# Minibinder substitutions against LptA

LptA is a periplasmic protein that helps carry lipopolysaccharide to the outer membrane of Gram-negative bacteria, and this one comes from a gammaproteobacterium. The site consists mainly of β-strands and their connecting loops.

Target sequence: MQRLTDIKTGLLLACWLLAAPAPSADEGQREPVTIEADSAVFDERQGQSTYTGHVVITQGGMQVRADEVTVYIEGEALKRIVARGEPVRFRQRREGEKEILGEARRLDYRADDEHLLLQDQAWLTQGGNRFSGQRIEYDMRQERVRAAQGKDGGQRVRVTIQPKSKSSPPVGE

Starting 78-residue binder: SLRLITIRIYRDPDGRFYVVVNFRGITSVFDAARPLRVIVGRGVYEVTIRTLSPNRVRVRVRRLDTPNREVVYDEIFQ

The two are predicted to dock like this:
């Protein structure tokens, strides 16, 4: 089998290009995904890549910062991001919408339905509202917390609602 | 599926080299001093990029799935 030829054919190098980086590649995605990291493993057979060290993922207004990330790809479509860190940091900013910020020790993002799961010492803010607990499920399409849960054994979910025009008392800690 | 992995090496204004990899439509950026690993079929490959001078880099690909860990690609670029 011609595995060596495939590797050599797949390596296109330009060693002394521009003074400024050109990090984006137009691969037919509507919003390109760019990942910065210290190192990576690219697994063509499984359609995934694992990034380690100061990982930053950017797609449009979404950014994830973590210590280790696995990205799952079907064909050329991003399907899932799993991240770990102390903490993993999530930000989303869309034009005309409130900024979403979150942190946890683990993050699981599913691209097809834009479902975000934050686990382990998790918090998330949306337009001044703050949620915290052991697990937060956030629907990015509907811009709603779908579930927030404390760990078994007595941990509580804390919800703090920022008053805008009328008071909405915080849901307890 | 196509096993094309594109590796481009850029020099920033500070004179540091960094690496831009495209894999399945995802663009990744790395410090050139760090090795990368690629798995294709049963092969496991290590890609290393070393700065030889301000305008020259050496790219090596080594097999990791064999006992000899032989170098299967070794080129210098300017």
């Amino acid at each position: 089998m011609q595995r060596l030829t495939d590797i050599k054919t797949g390596l296109l190098l330009a060693c002394w290009l521009l003074a400024a980086p050109a990090p984006s590649a137009d691969e037919g995605q509507r919003e390109p995904v760019t990942i910065e990291a210290d190192s990576a493993v690219f697994d063509e057979r499984q359609g995934q890549s694992t990034y380690t060290g100061h990982v930053v993922i950017t797609q449009g207004g979404m950014q994830v910062r973590a210590d280790e990330v696995t990205v799952y790809i079907e064909g050329e479509a991003l399907k899932r991001i799993v991240a770990r860190g102390e903490p993993v940091r999530f930000r989303q900013r869309r034009e005309g919408e409130k900024e979403i910020l979150g942190e946890a020790r683990r993050l699981d993002y599913r691209a097809d339905d834009e479902h975000l799961l934050l686990q382990d010492q998790a918090w998330l803010t949306q337009g001044g509202n703050r949620f915290s607990g052991q697990r937060i499920e956030y629907d990015m399409r509907q811009e709603r917390v779908r579930a927030a849960q404390g760990k078994d054994g007595g941990q509580r979910v804390r919800v703090t609602i920022q008053p805008k025009s009328k008071s909405s008392p915080p849901v307890g800690e | 599926s196509l096993r094309l992995i594109t590796i481009r090496i850029y020099r920033d204004p500070d004179g540091r080299f960094y690496v831009v990899v495209n894999f399945r439509g995802i663009t990744s950026v790395f410090d050139a001093a760090r090795p990368l690993r690629v798995i294709v079929g049963r092969g496991v490959y290590e890609v290393t990029i070393r700065t030889l001078s301000p305008n020259r880099v050496r790219v090596r690909v080594r097999r990791l799935d064999t006992p000899n860990r032989e170098v299967v690609y070794d080129e210098i670029f300017q």

All structures and binding effects here are computed predictions, not measurements. Residues belong to the binder unless marked as the target's.

At the start, binder strand 3 pairs its backbone with target V33, I35 and A37, while strand 4 pairs with target A40, F42 and E44. The binder also touches the target's N-terminal segment. Each step is compared with the working design, the best so far.

## Step 1: P35N/R42Q

Loop residue P35 grazes target S39, and R42, in another loop, has no steady partner. The pair is predicted to impair binding and is dropped. N35 makes no lasting contact, Q42 only brushes target E44 and R45, and V29 loses its backbone bond to target A37. Proline's rigidity may help position the neighbouring strands.

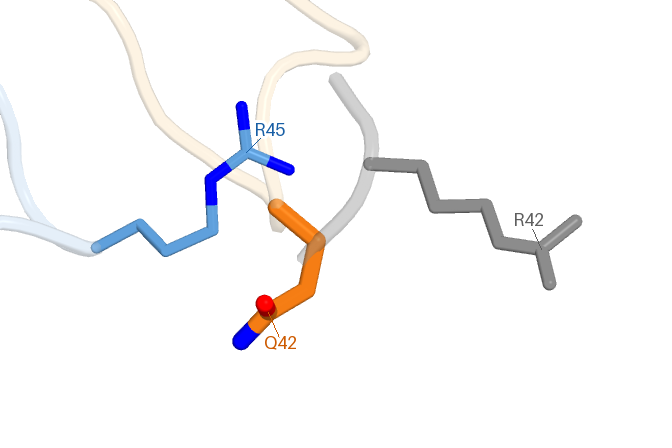
R42Q near target R45, with the old side chain gray, the new one orange and the target blue. Each close-up shows one of several predicted models, with close polar atoms joined by dashes; the text follows the consensus of the predictions, so the two can differ.

## Step 2: L2Y/I26M

L2, in the N-terminal loop, brushes target E44, while I26 on strand 3 rests against target V33, I35 and I73. The substitutions are predicted to be tolerated, with no clear gain, so the working design stays. Y2 reaches target G10 and L12, and M26 trades target I35 for L78. This greasy patch seems to accept either hydrophobic side chain.

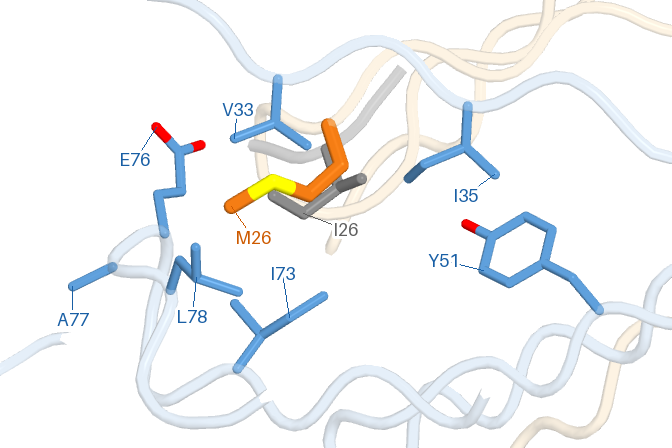
I26M among target V33, I35, I73 and L78.

## Step 3: L2N/F30E

L2 has only its light touch on target E44, whereas F30 on strand 3 lies against target A37, S39, A40, F42 and Y51. The modelled interaction gets much weaker, and the variant is discarded. No reliable arrangement emerges. Putting a charge where a ring met largely nonpolar surface is a plausible cause, though L2N may contribute.

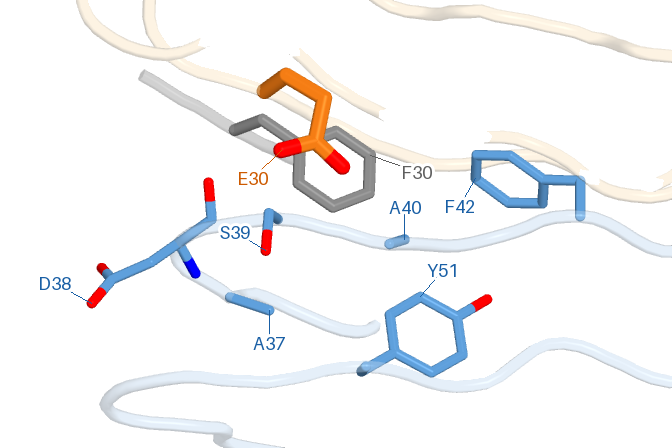
F30E beside target A37, A40, F42 and Y51.

## Step 4: L2P/V40S

L2 and strand 4 residue V40 both skim target E44. This variant is predicted to bind better and becomes the working design. P2 meets target G10, S40 hydrogen-bonds to the backbone of target T9, and R42 also reaches that threonine. Serine's hydroxyl offers a bond that valine's side chain cannot, but the gain belongs to the pair.

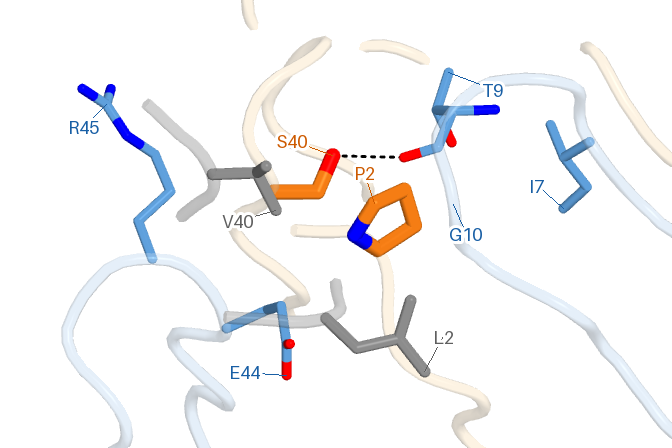
V40S and L2P near target T9, G10 and E44.

## Step 5: I39G/V59D

I39 on strand 4 lies against target V41 and D43 and makes backbone bonds to target F42 and E44. V59 on strand 6 grazes target L13 and C15. Predicted affinity is far lower, so neither substitution is kept. The binder shifts, G39 retains only the bond to target F42, and D59 has no steady partner. Glycine probably loosens the strand as well as removing packing, and aspartate may disturb the fold.

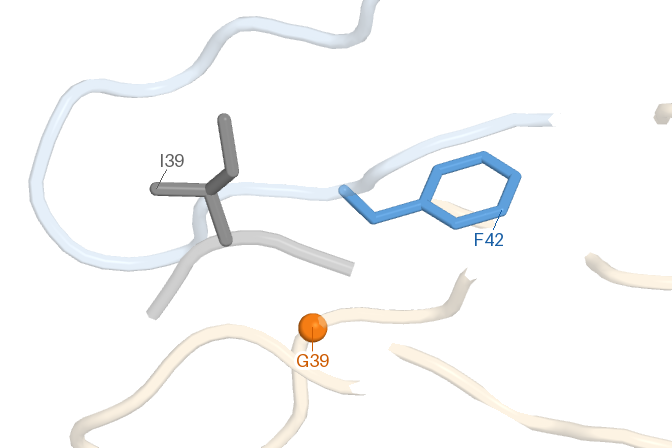
I39G next to target F42.

## Step 6: Y10F/Y45G

Y10 on strand 1 contacts target P21, and Y45 on strand 5 touches and hydrogen-bonds to target T9. Together the changes are predicted to be very damaging and are set aside. In the altered pose, F10 just reaches target L4 and G45 holds nothing. Losing the ring at 45 could cost both that contact and strand stability.

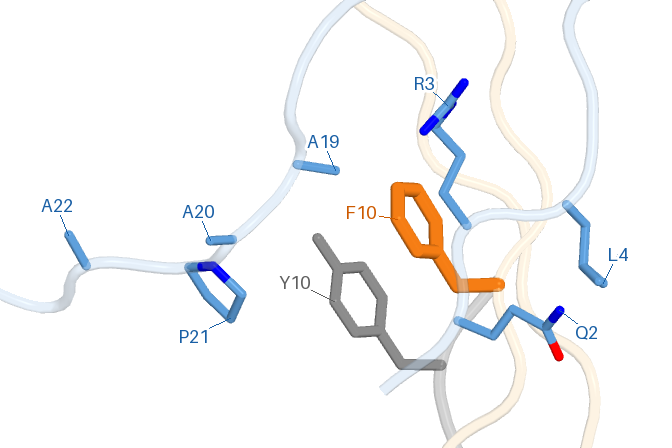
Y10F near target L4 and P21.

## Step 7: L4R/Y10E/V29I/D31S

In the working design, loop residue L4 touches target L12 and Y10 touches target P21. V29 on strand 3 pairs with the backbone of target I35 and A37, and loop residue D31 grazes the latter. The modelled interaction gets stronger, and all four substitutions are carried forward.

The binder resettles, giving up several contacts with the target's N-terminal segment. I29 keeps its backbone bonds and adds contact with target T34, while S28 gains target F42. R4 brushes target E44, S31 still grazes target A37, and E10 has no steady partner. A closer fit along the strands may explain the gain, though no substitution is isolated.

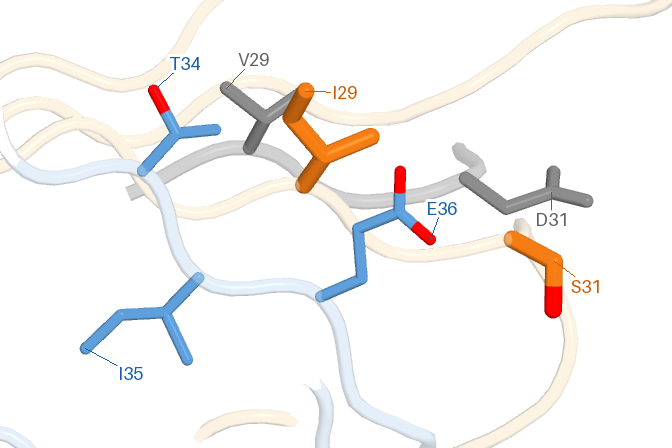
V29I and D31S beside target T34, I35 and E36.

## Step 8: R4F/I29D/R37M/V59I

R4 brushes target E44, and V59 now has no lasting contact. I29 holds target T34, I35 and A37, while R37 on strand 4 touches target V41 and pairs with target A40 and F42. The variant is predicted to bind far worse and is rejected. Its placement is too uncertain to read contacts from. Aspartate is a poor strand former, making I29D one suspect.

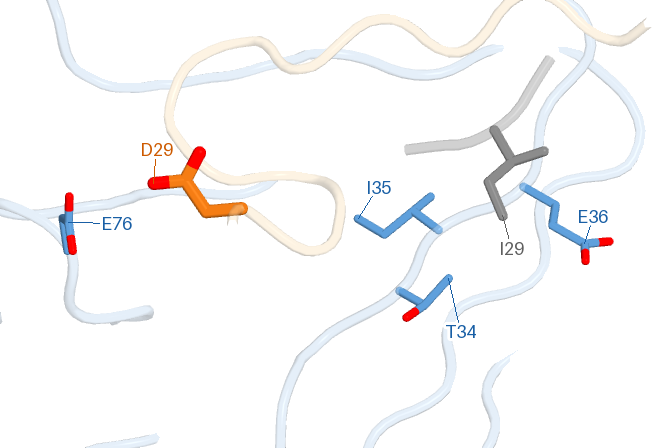
I29D beside target T34, I35 and E36.

## Step 9: R4Y/F23V

R4 lies lightly on target E44, while F23 on strand 2 spans target F42, D43, E44, S49 and I73. Predicted affinity is lower, and the working design stands. Y4 skims target A20, V23 keeps only target F42, and R24 loses target G47. Valine may be too small to stand in for the ring.

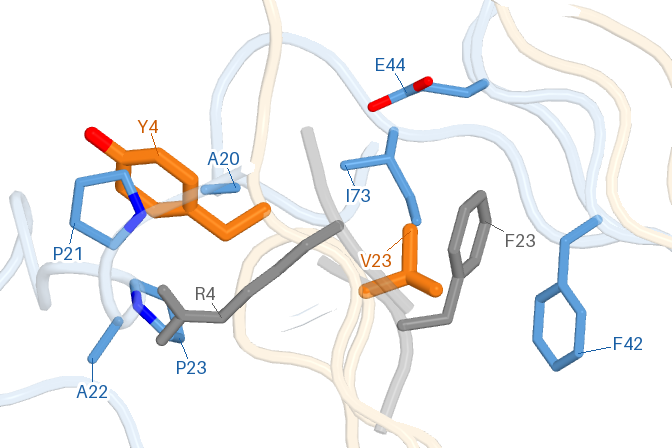
F23V and R4Y with target A20, F42, E44 and I73.

## Step 10: P35H/I39H

The backbone of P35 now hydrogen-bonds to target S39, and I39 still lies against target V41 and D43. These histidines are predicted to impair binding severely and are not retained. H35 pairs with target A40, and H39 keeps its backbone bonds but loses target V41. S28 also loses target F42. Backbone pairing apparently is not enough without well-fitting side chains.

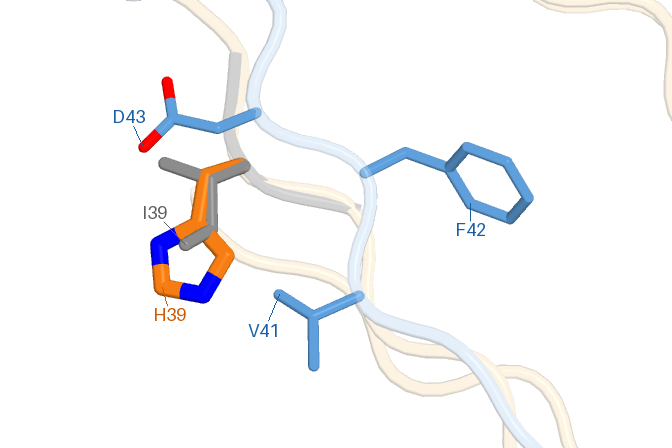
I39H along target V41, F42 and D43.

## Step 11: I5V/I49R

Loop residue I5 now touches target F42, whereas I49 on strand 5 has no steady target contact. The pair is predicted to be advantageous and joins the working design. As the binder repositions, V5 keeps target F42 and adds contact and a backbone hydrogen bond with target E44. P2 reaches target E76, and F23 reaches target G47. The smaller valine may let the loop sit closer, although R49, still without a partner, could act indirectly.

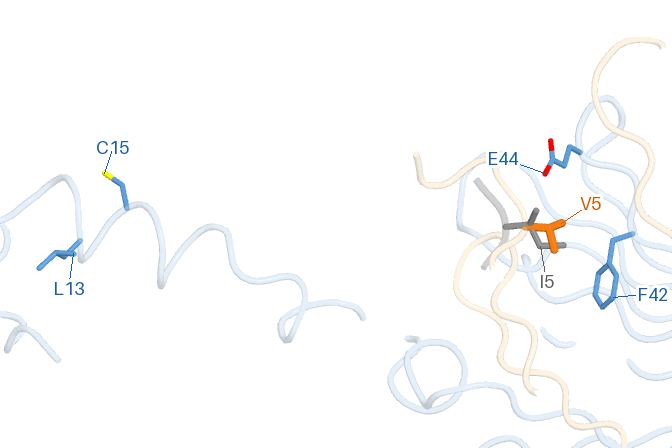
I5V near target F42 and E44.

## Step 12: V5I/I29V/R37E/T51S

V5 meets target F42 and E44, I29 and R37 pair with the target's strands, and T51 on strand 5 has no lasting contact. The modelled interaction weakens sharply, so the set is dropped. No trustworthy complex forms in the prediction. Since I5 and V29 both appeared in earlier working designs, suspicion falls partly on R37E, which brings negative charge toward an acidic surface.

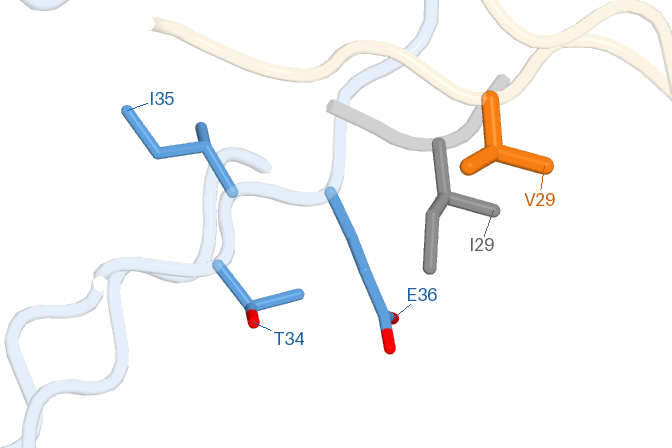
I29V beside target T34, I35 and E36.

## Step 13: V5N/F23Y

V5 and F23 both touch target F42 and E44, and F23 also reaches target D43, G47 and I73. Predicted affinity is essentially unchanged, and the working design is kept. In a shifted pose, N5 contacts target L18 and bonds to the backbone of target A19, while Y23 lies against target L18 and F42. New contacts with the target's N-terminal segment may offset those lost.

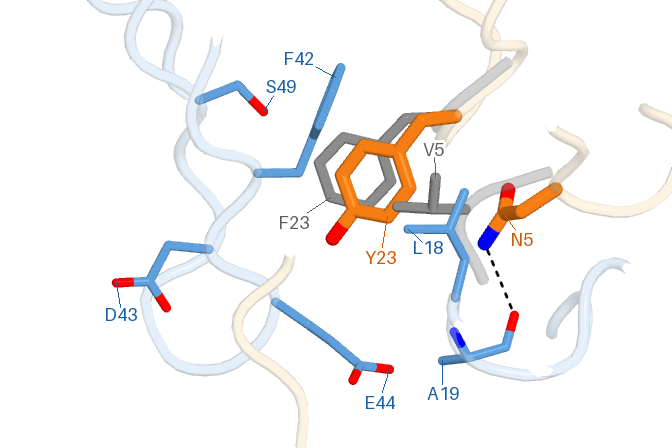
F23Y and V5N with target L18, A19, F42 and E44.

## Step 14: S28A/L36W

S28 on strand 3 touches target F42 and Y51 and hydrogen-bonds to the tyrosine, while L36 on strand 4 touches target S39. The result is predicted to bind much worse and is discarded. The binder moves, A28 only skims target I35, F42 and Y51, and W36 finds no steady partner. The missing hydroxyl, the added bulk or both could be responsible.

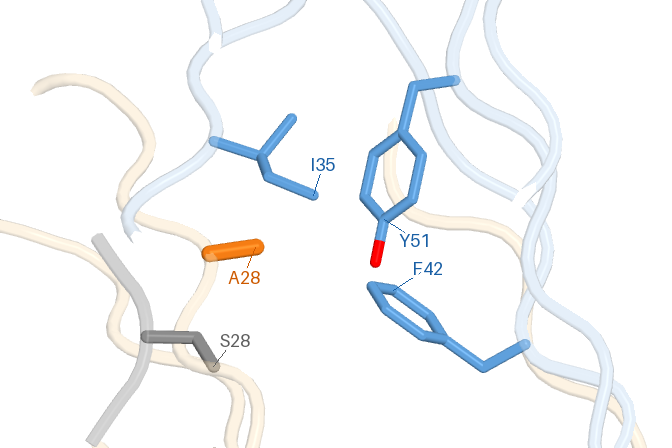
S28A facing target I35, F42 and Y51.

## Step 15: I39L/S40R

I39 contacts the target from V41 to E44, and S40 now hydrogen-bonds to target E44. The changes are predicted to be strongly damaging and are left out. L39 keeps the same contacts and R40 forms a salt bridge with target E44, so local contacts do not explain the loss. The binder shifts, however, and V5 loses target F42 and its bond to target E44, perhaps because arginine crowds that region.

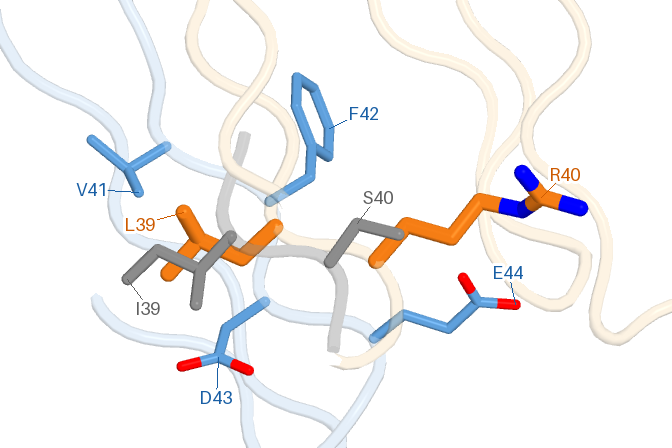
I39L and S40R along target V41, F42, D43 and E44.

## Step 16: R3H/F23T/F30W/L36R

Loop residue R3 grazes target E44, F23 and F30 both contact target F42 and nearby residues, and L36 touches target S39. Predicted affinity falls steeply, and the variant is rejected. The model gives no dependable placement. Shrinking one aromatic side chain while enlarging the other may spoil the fit, but the four effects cannot be separated.

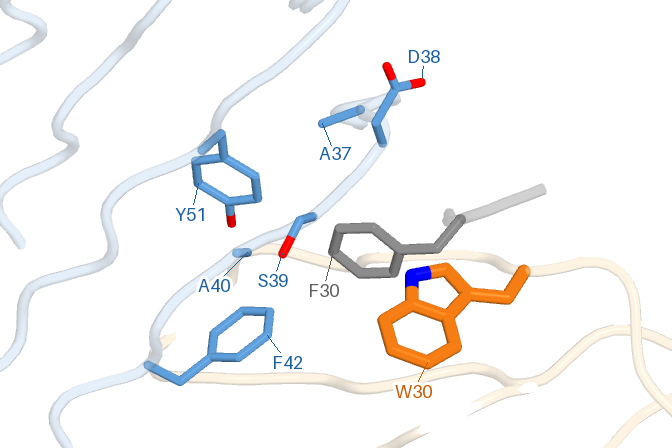
F30W beside target A37, A40, F42 and Y51.

## The final design

The best design comes from step 11 and carries L2P/L4R/I5V/Y10E/V29I/D31S/V40S/I49R. It is predicted to bind far better than the start, with a confidently modelled interface.

Final sequence: SPRRVTIRIERDPDGRFYVVVNFRGITSIFSAARPLRVISGRGVYEVTRRTLSPNRVRVRVRRLDTPNREVVYDEIFQ

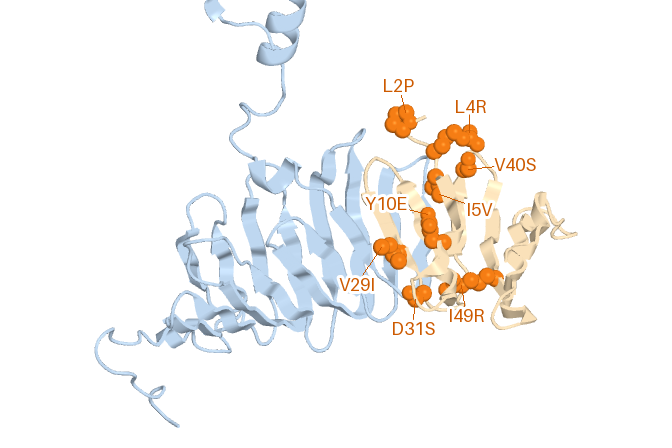
The final complex, with the target pale blue, the binder pale orange and side chains that differ from the start as orange spheres.

## What the target wants

The predictions favor backbone pairing on both sides of a turn in the target: T27 and I29 with target V33, I35 and A37, and R37 and I39 with target A40, F42 and E44. Isoleucine, a good strand former, suits 29 and 39.

Around target F42 and Y51, the favored side chains are phenylalanine at 30, an aromatic ring at 23 and a small hydroxyl at 28. Position 26 takes isoleucine or methionine against the hydrophobic patch. Near target E44, valine at 5 and serine at 40 fit, while R34 forms a salt bridge with target D38. Steady contact with the target's N-terminal segment appears dispensable.

Because substitutions came in groups, the cautions are inferences. The predictions argue against acidic residues at 29, 30 or 37, small side chains at 23, extra bulk at 30, 36 or 40, and replacing P35, R37 or I39.